# An antibody Fv against a CCA-adding enzyme C-terminal domain protein

The target is a CCA-adding enzyme C-terminal domain-containing protein from the Rhizobium/Agrobacterium group, possibly just one domain of it. The site lies toward the end of its chain, mainly on a helix, the loop leading into it and the C-terminal stretch nearby.

Target: MPKDAERLAALAARLRLSKAETRFLDHFARAPKPAESIKDAVFDRDLYRYGTEGIIAVLKLELASARTRAEDDSGAMARTARLSALLKRAEAFVKPQFPLSGADVLAAGVEPGPRVGKVLKTIEDEWVAASFAADRAKLIARIKDLSGT

Starting Fv: VH: DVQLQESGPSLVKPSQTLSLTCSVTGDSVDSGYWSWIRKFPGNRLEYMGYVYKDGETYYNPSLKSRISITRDTSKNQYYLDLNSVTTEDTATYYCANDDGDYWGQGTLVTVSA VL: DIVLTQSPATLSVTPGNSVSLSCRASQSVGGFLHWYQQKSHESPRLLIKYTLSRASGIPSRFSGSGSGTDFTLSINSVETEDFGMYFCQQDKSDPYTFGGGTKLEIK

Co-folded model of the target and the binder:
Amino acid sequence: MPKDAERLAALAARLRLSKAETRFLDHFARAPKPAESIKDAVFDRDLYRYGTEGIIAVLKLELASARTRAEDDSGAMARTARLSALLKRAEAFVKPQFPLSGADVLAAGVEPGPRVGKVLKTIEDEWVAASFAADRAKLIARIKDLSGT
Amino acid sequence: DVQLQESGPSLVKPSQTLSLTCSVTGDSVDSGYWSWIRKFPGNRLEYMGYVYKDGETYYNPSLKSRISITRDTSKNQYYLDLNSVTTEDTATYYCANDDGDYWGQGTLVTVSA
Amino acid sequence: DIVLTQSPATLSVTPGNSVSLSCRASQSVGGFLHWYQQKSHESPRLLIKYTLSRASGIPSRFSGSGSGTDFTLSINSVETEDFGMYFCQQDKSDPYTFGGGTKLEIK
């Protein structure tokens, strides 16, 4: 059994962990395995959504496996190079700062209460899906259109 | 992952109280909004109400004299009580988070003598 | 109460074709209009929230548009798993209300 089984057993041994440690295991379990052909913009969205720690862990496991095969396989060498580049990108990733807060949602005309948080989360998801391209003014305009102000 | 499951009687007599339980796993009923929705024969959906943290509630005005939505955070459950039912209360009852991302499977409740 | 009128009541389509489902509100709901799908023997599934935003896991062939009183759910290149009921829902004003639904069926 490769290192994956031992690593999973070590992570499972932490199940009696703090809230923070439990969150890390959840993020690792949900971290997507990047496709070899993944575009950088899609990868950056994954880093934002899932956090860097889980994706880095997945990449390190995949890279170790690919290096074991690379000695006799040029396809495995190309995969190793791509995985190494993705790992470097993930380790250098600076999380874009979402430019709005609940105060901005209120100021744009959304009623105080649970709707503020729901709208804020939805606007953030839209901003992430657009590869962080929408600036603050565009996001505020979206909320004003939604609220009817 | 969040999961919701309705439980309760499938048959209730007119004038009695319909009582349903929603069991929630993967999230806490003491955070966010937790709703009851029903679907009548003929595909008409009705939003019944919700309970929010600290026990705050909203009830559809058409039901407000008959409905109660409560929660028990120690069991991670919330409840629907609908008083004085009639055959017109026959429906499939769903629990859901208020965002609408997660729904129970629904439970058919028939009101019949 | 805000009445949501969905049209048509039934829409027959051959898989691969595109369709648009209409929802009209009796008064403005701003952008607080959501779309649900419900297949036989299943619970409702959120498709679109706040007029425009696809819910998590919803294919890009689903999109929403409109504002105020006129809203559209578009399904580009309908697939066989898309057949079922579609409901719009507003949460701008109490009570929250649903439309009467559109049945999408195979032609």

Nobody has measured binding here; every structure and outcome is a computed prediction.

Numbering runs sequentially along each chain. Binder residues are marked VH or VL, and all others belong to the target. Each mutant is built on and compared with the reference, the best design so far, which changes only when a mutant beats it.

## Contacts across both variable domains

Problem: Do VH Tyr33→Trp and VL Lys92→Tyr together make this binder stickier to the target?

Solution: No, it is predicted to be far less sticky. VH Tyr33 rests against Pro114, while VL Lys92 only grazes Arg115 and Ser147. With both mutations, the model cannot place the binder reliably. Added bulk may be the trouble, but we cannot tell which mutation is responsible.

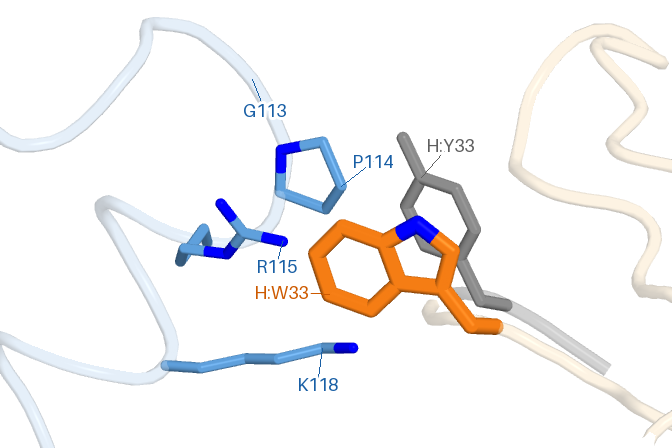
VH Tyr33→Trp overlaid on the reference pose near Gly113, Pro114, Arg115 and Lys118, with the old side chain gray, the new one orange and target residues blue. Dashes in these pictures mark polar contacts in a single prediction; only those that persist from model to model count as bonds in the text.

Problem: Can VL Asp91→Ile be regarded as beneficial for engagement of the target?

Solution: No, it is predicted to be highly detrimental. VL Asp91 hydrogen-bonds to Arg115 through its backbone, and the mutant finds no convincing pose. Isoleucine has the same backbone groups, so the side chain presumably matters: a carboxylate suits this basic patch better than a branched hydrocarbon.

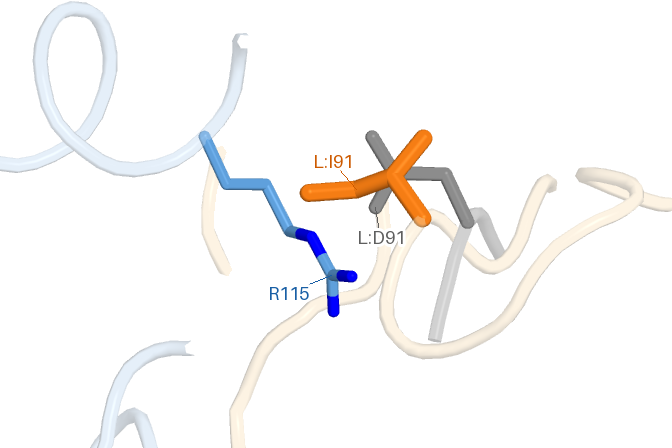
VL Asp91→Ile beside target Arg115.

Problem: Evaluate VL Ser53→Lys: better binder, worse binder, or equivalent?

Solution: A much worse binder, by prediction. VL Ser53 touches Glu126, so you might expect lysine to form a salt bridge. Instead, no dependable complex emerges, and the contacts do not explain why.

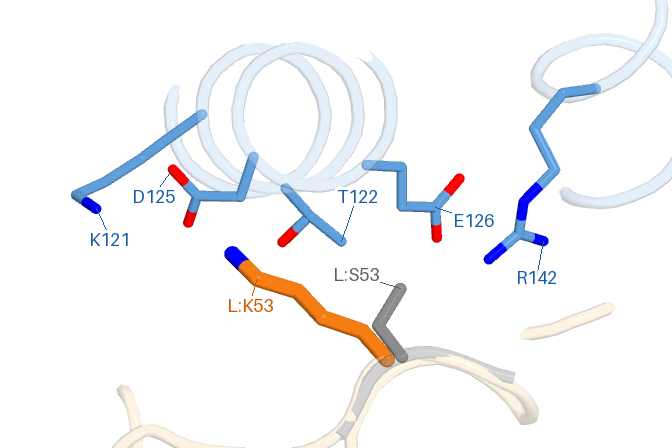
VL Ser53→Lys overlaid on the reference pose near target Asp125, Glu126 and Arg142.

## CDR-L1 and CDR-L2

Problem: Do VL Phe32→Tyr and VL Tyr50→Leu together make the binder stickier?

Solution: Yes, stickier in the model. The pose shifts, yet both positions keep their partners. VL Tyr32 lies against Arg115 and Leu146, as phenylalanine did. VL Leu50 inherits the contacts with Val119, Thr122 and Leu146 and the backbone hydrogen bond to Arg142. Leucine may fit this largely nonpolar patch more easily, but the credit belongs to the pair. This mutant becomes the reference.

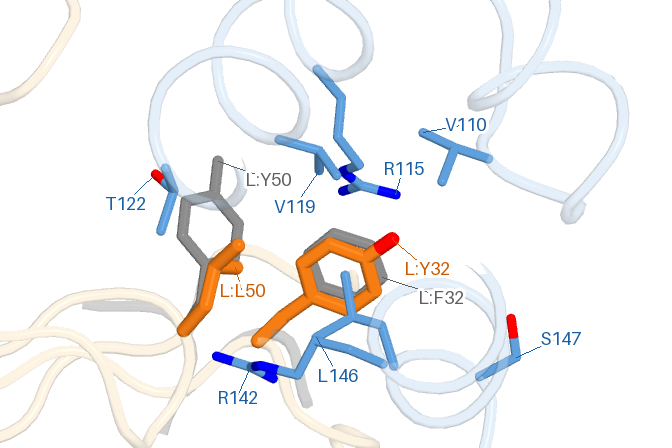
VL Tyr50→Leu and Phe32→Tyr with target Arg115, Val119, Thr122, Arg142 and Leu146.

## The VH loops

Problem: Is VH Asp99→Val beneficial for engagement?

Solution: Yes, it is predicted to be beneficial. The aspartate hardly reaches Lys118 and Lys121. Valine settles against Gly117 and Lys121, and its backbone hydrogen-bonds to Lys118. Meanwhile VH Asp98 gains contact with Pro114 and Gly117, and VH Tyr33 gains a hydrogen bond to the Gly113 backbone. Glycine leaves the helix surface exposed, and a compact nonpolar group probably covers it well. We carry VH Val99 forward.

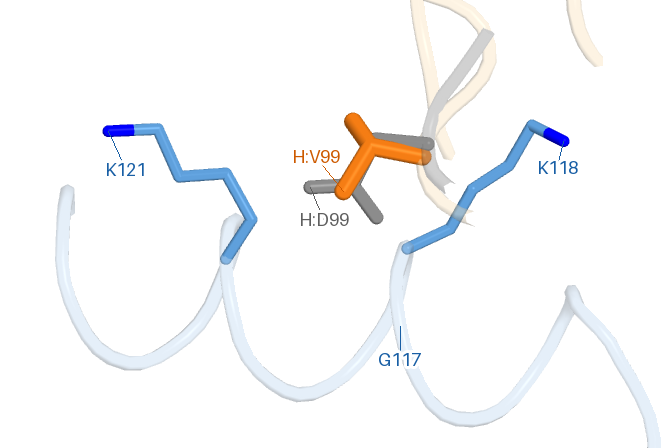
VH Asp99→Val near target Gly117, Lys118 and Lys121, with the old binder overlaid on the new pose.

Problem: Evaluate VH Tyr50→Arg: better, worse, or equivalent?

Solution: A worse binder, as computed. The tyrosine covers Gly113 and Pro114, whereas arginine reaches only Pro114. VH Tyr33 and Asp98 also lose the contacts they just gained, although VL picks up Arg142 and Glu126. A flat ring likely suits this glycine-proline turn better than a flexible, charged chain.

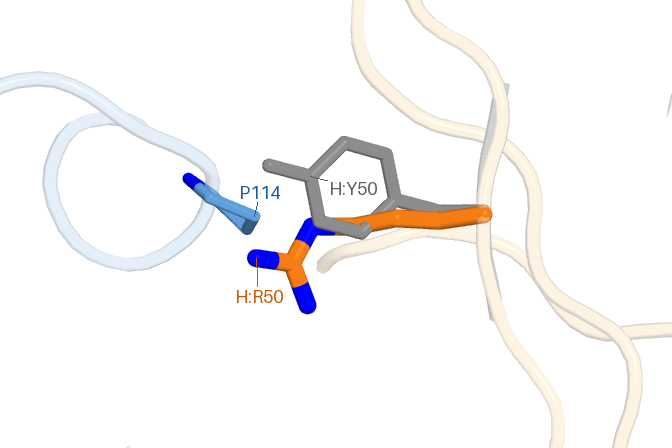
VH Tyr50→Arg beside target Pro114, with the old binder overlaid on the new pose.

Problem: Does VH Val99→Trp make the binder stickier?

Solution: No, the model makes it less sticky. Valine sits on Gly117 and Lys121, but tryptophan ends up against Ser18, Lys19 and Thr22 in a different pose altogether. The indole is probably too large for the space valine fills.

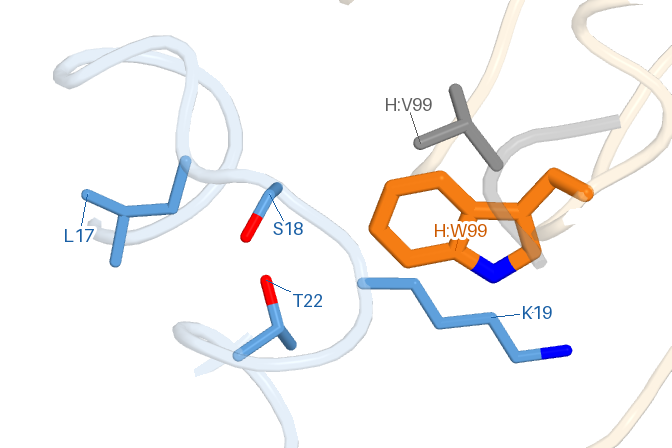
VH Val99→Trp near target Ser18, Lys19 and Thr22, with the old binder overlaid on the new pose.

Problem: Can VH Tyr33→Leu be regarded as beneficial?

Solution: No, it is expected to be strongly detrimental. Tyrosine spans Pro112, Gly113, Pro114 and Val116 and hydrogen-bonds to the Gly113 backbone. Leucine retains only Pro114. The pose shifts, and despite new contacts elsewhere, VH Tyr50 leaves Gly113 and VH Asp98 leaves Pro114 and Gly117. Tyrosine's reach and shape seem to help seat the neighboring loops too.

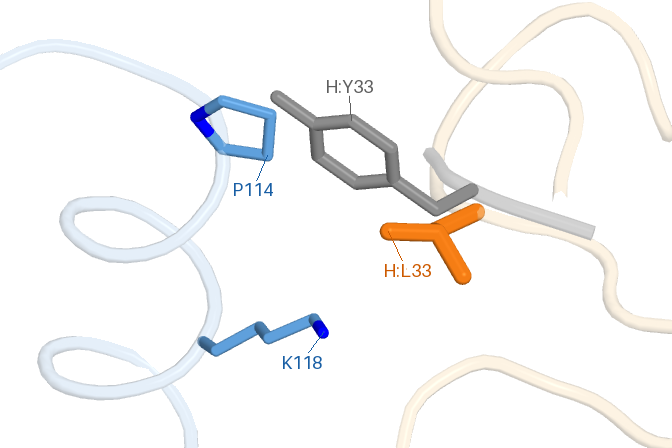
VH Tyr33→Leu near target Pro114 and Lys118, with the old binder overlaid on the new pose.

## CDR-L2 and CDR-L3

Problem: Evaluate the reversion VL Leu50→Tyr: better, worse, or equivalent?

Solution: A far worse binder in the prediction. Leucine nestles against Val119, Thr122 and Leu146, and restoring tyrosine leaves the placement uncertain. The starting design accommodates tyrosine here, so the preference apparently depends on context: with VL Tyr32 and VH Val99 present, the ring may no longer fit.

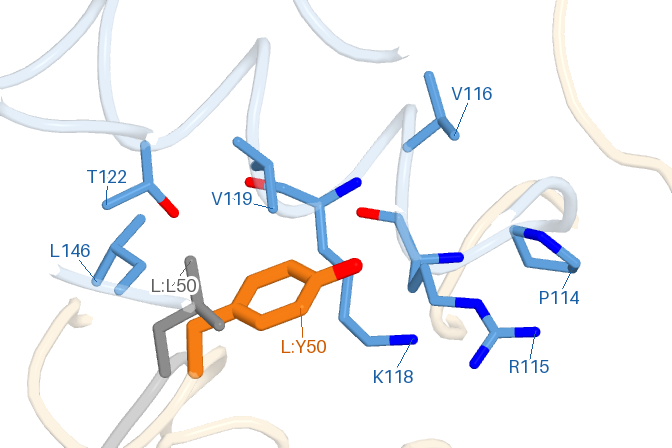
VL Leu50→Tyr overlaid on the reference pose near target Lys118, Val119, Thr122 and Leu146.

Problem: Does VL Tyr96→His make the binder stickier?

Solution: No, it is predicted to be less sticky. Tyrosine touches Pro114 and Arg115 and hydrogen-bonds to the arginine. Histidine makes no lasting contact, probably because it is too short. As with VH Tyr50→Arg, VH loses contacts with Gly113 and Gly117 while VL gains Arg142 and Glu126.

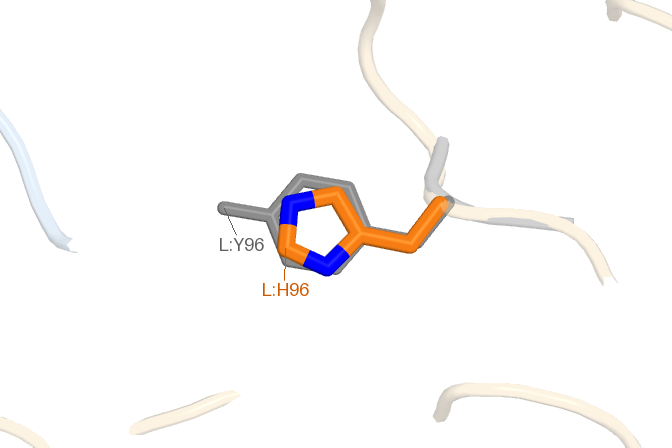
VL Tyr96→His with the old binder overlaid on the new pose, and no target residue close enough to draw.

Problem: Is VL Lys92→Thr beneficial for engagement?

Solution: Yes, the model finds it beneficial. Both residues hydrogen-bond to Arg115 through the backbone, so the contacts change elsewhere. VH Tyr47 reaches Pro114, and Lys118 gains a backbone hydrogen bond from VH Asp98 and contact with VL Leu50. In exchange, VH Tyr33 gives up Pro114 and its hydrogen bond, and VL Tyr32 leaves Leu146. Removing a positive charge beside Arg115 plausibly eases repulsion. This mutant is the new reference.

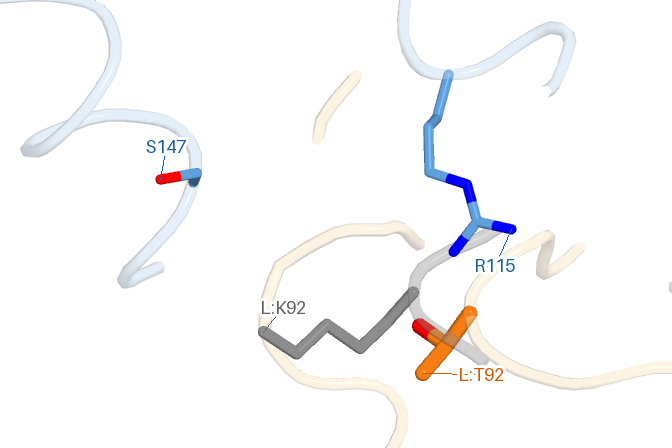
VL Lys92→Thr near target Arg115 and Ser147.

Problem: Evaluate VL Leu52→Trp: better, worse, or equivalent?

Solution: A worse binder, according to the model. Leucine has no consistent partner in the reference, while tryptophan reaches Glu126 and Arg142. However, the salt bridge from VL Lys49 to Asp125 disappears. The added contact at the rim apparently fails to repay that loss.

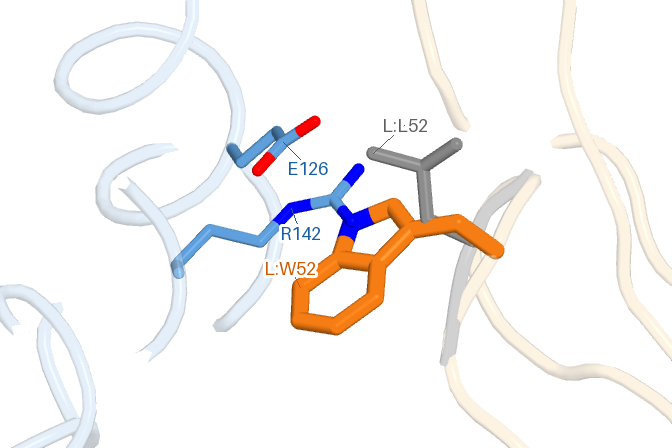
VL Leu52→Trp near target Glu126 and Arg142, with the old binder overlaid on the new pose.

## CDR-H3

Problem: Does the reversion VH Val99→Asp make the binder stickier?

Solution: No, it is computed to be far less sticky. Valine's contacts with Gly117 and Lys121 give way to a complex the model cannot settle. Despite the nearby lysines, this position seems to favor close nonpolar packing over a negative charge, consistent with the earlier forward mutation.

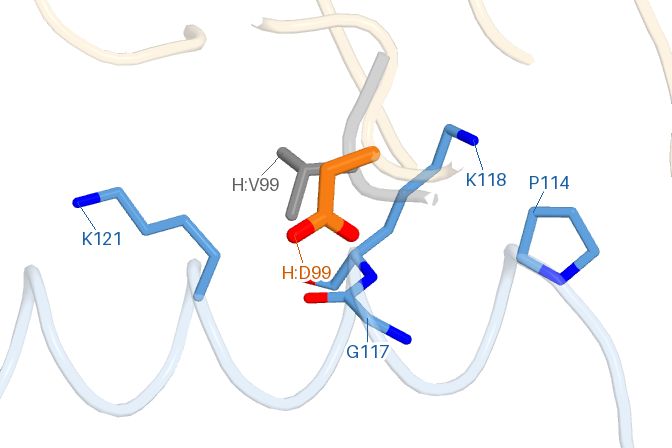
VH Val99→Asp overlaid on the reference pose near target Gly117, Lys118 and Lys121.

Problem: Can VH Asp98→Tyr be regarded as beneficial?

Solution: No, it is predicted to be severely detrimental. Aspartate tucks against Pro114 and Gly117, with a backbone hydrogen bond to Lys118. With tyrosine, no trustworthy pose remains. Crowding and the loss of negative charge near Lys118 could both contribute.

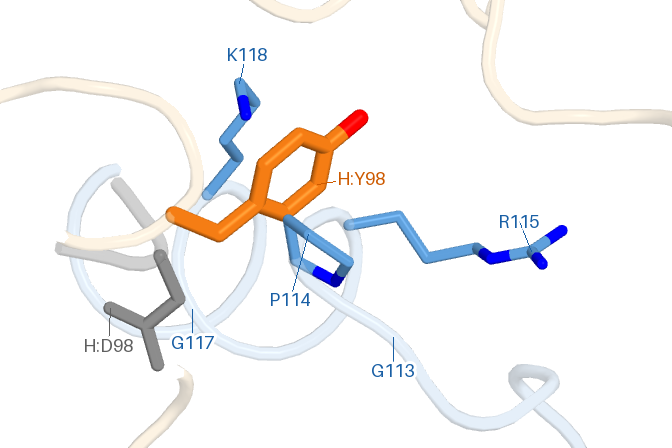
VH Asp98→Tyr overlaid on the reference pose near target Pro114, Gly117 and Lys118.

## What this target wants

The best design carries VH Asp99→Val and VL Phe32→Tyr, Tyr50→Leu and Lys92→Thr. It is predicted to bind far better than the starting Fv, with a confidently modelled interface.

Final Fv: VH: DVQLQESGPSLVKPSQTLSLTCSVTGDSVDSGYWSWIRKFPGNRLEYMGYVYKDGETYYNPSLKSRISITRDTSKNQYYLDLNSVTTEDTATYYCANDVGDYWGQGTLVTVSA VL: DIVLTQSPATLSVTPGNSVSLSCRASQSVGGYLHWYQQKSHESPRLLIKLTLSRASGIPSRFSGSGSGTDFTLSINSVETEDFGMYFCQQDTSDPYTFGGGTKLEIK

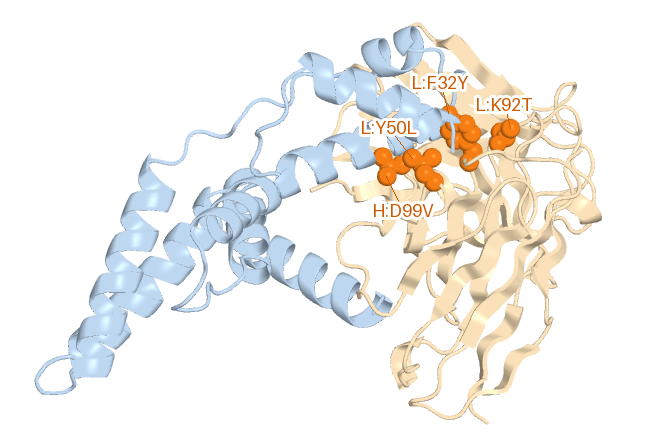
The final complex, with the target pale blue, the binder pale orange and side chains that differ from the start as orange spheres.

The predictions favor tyrosines around the start of the target helix: VH Tyr33 and Tyr50 over the Pro112–Pro114 turn, and VL Tyr96 hydrogen-bonded to Arg115. Along the helix, they favor modest aliphatic side chains, with VH Val99 on Gly117 and Lys121, and VL Leu50 on Lys118 and Val119.

Near the basic Arg115 and Lys118, the model prefers aspartate at VH 98 and VL 91, the latter forming a salt bridge to Lys118 in the final design, and small, neutral threonine at VL 92. Farther along, it pairs VL Lys49 with Asp125.

The predictions discourage large rings at VH 98, VH 99, VL 50 and VL 52, shorter replacements for VH Tyr33 or VL Tyr96, and positive charge at VH 50 or VL 53. A nearby opposite charge is not enough to justify a charged residue, as aspartate at VH 99 illustrates.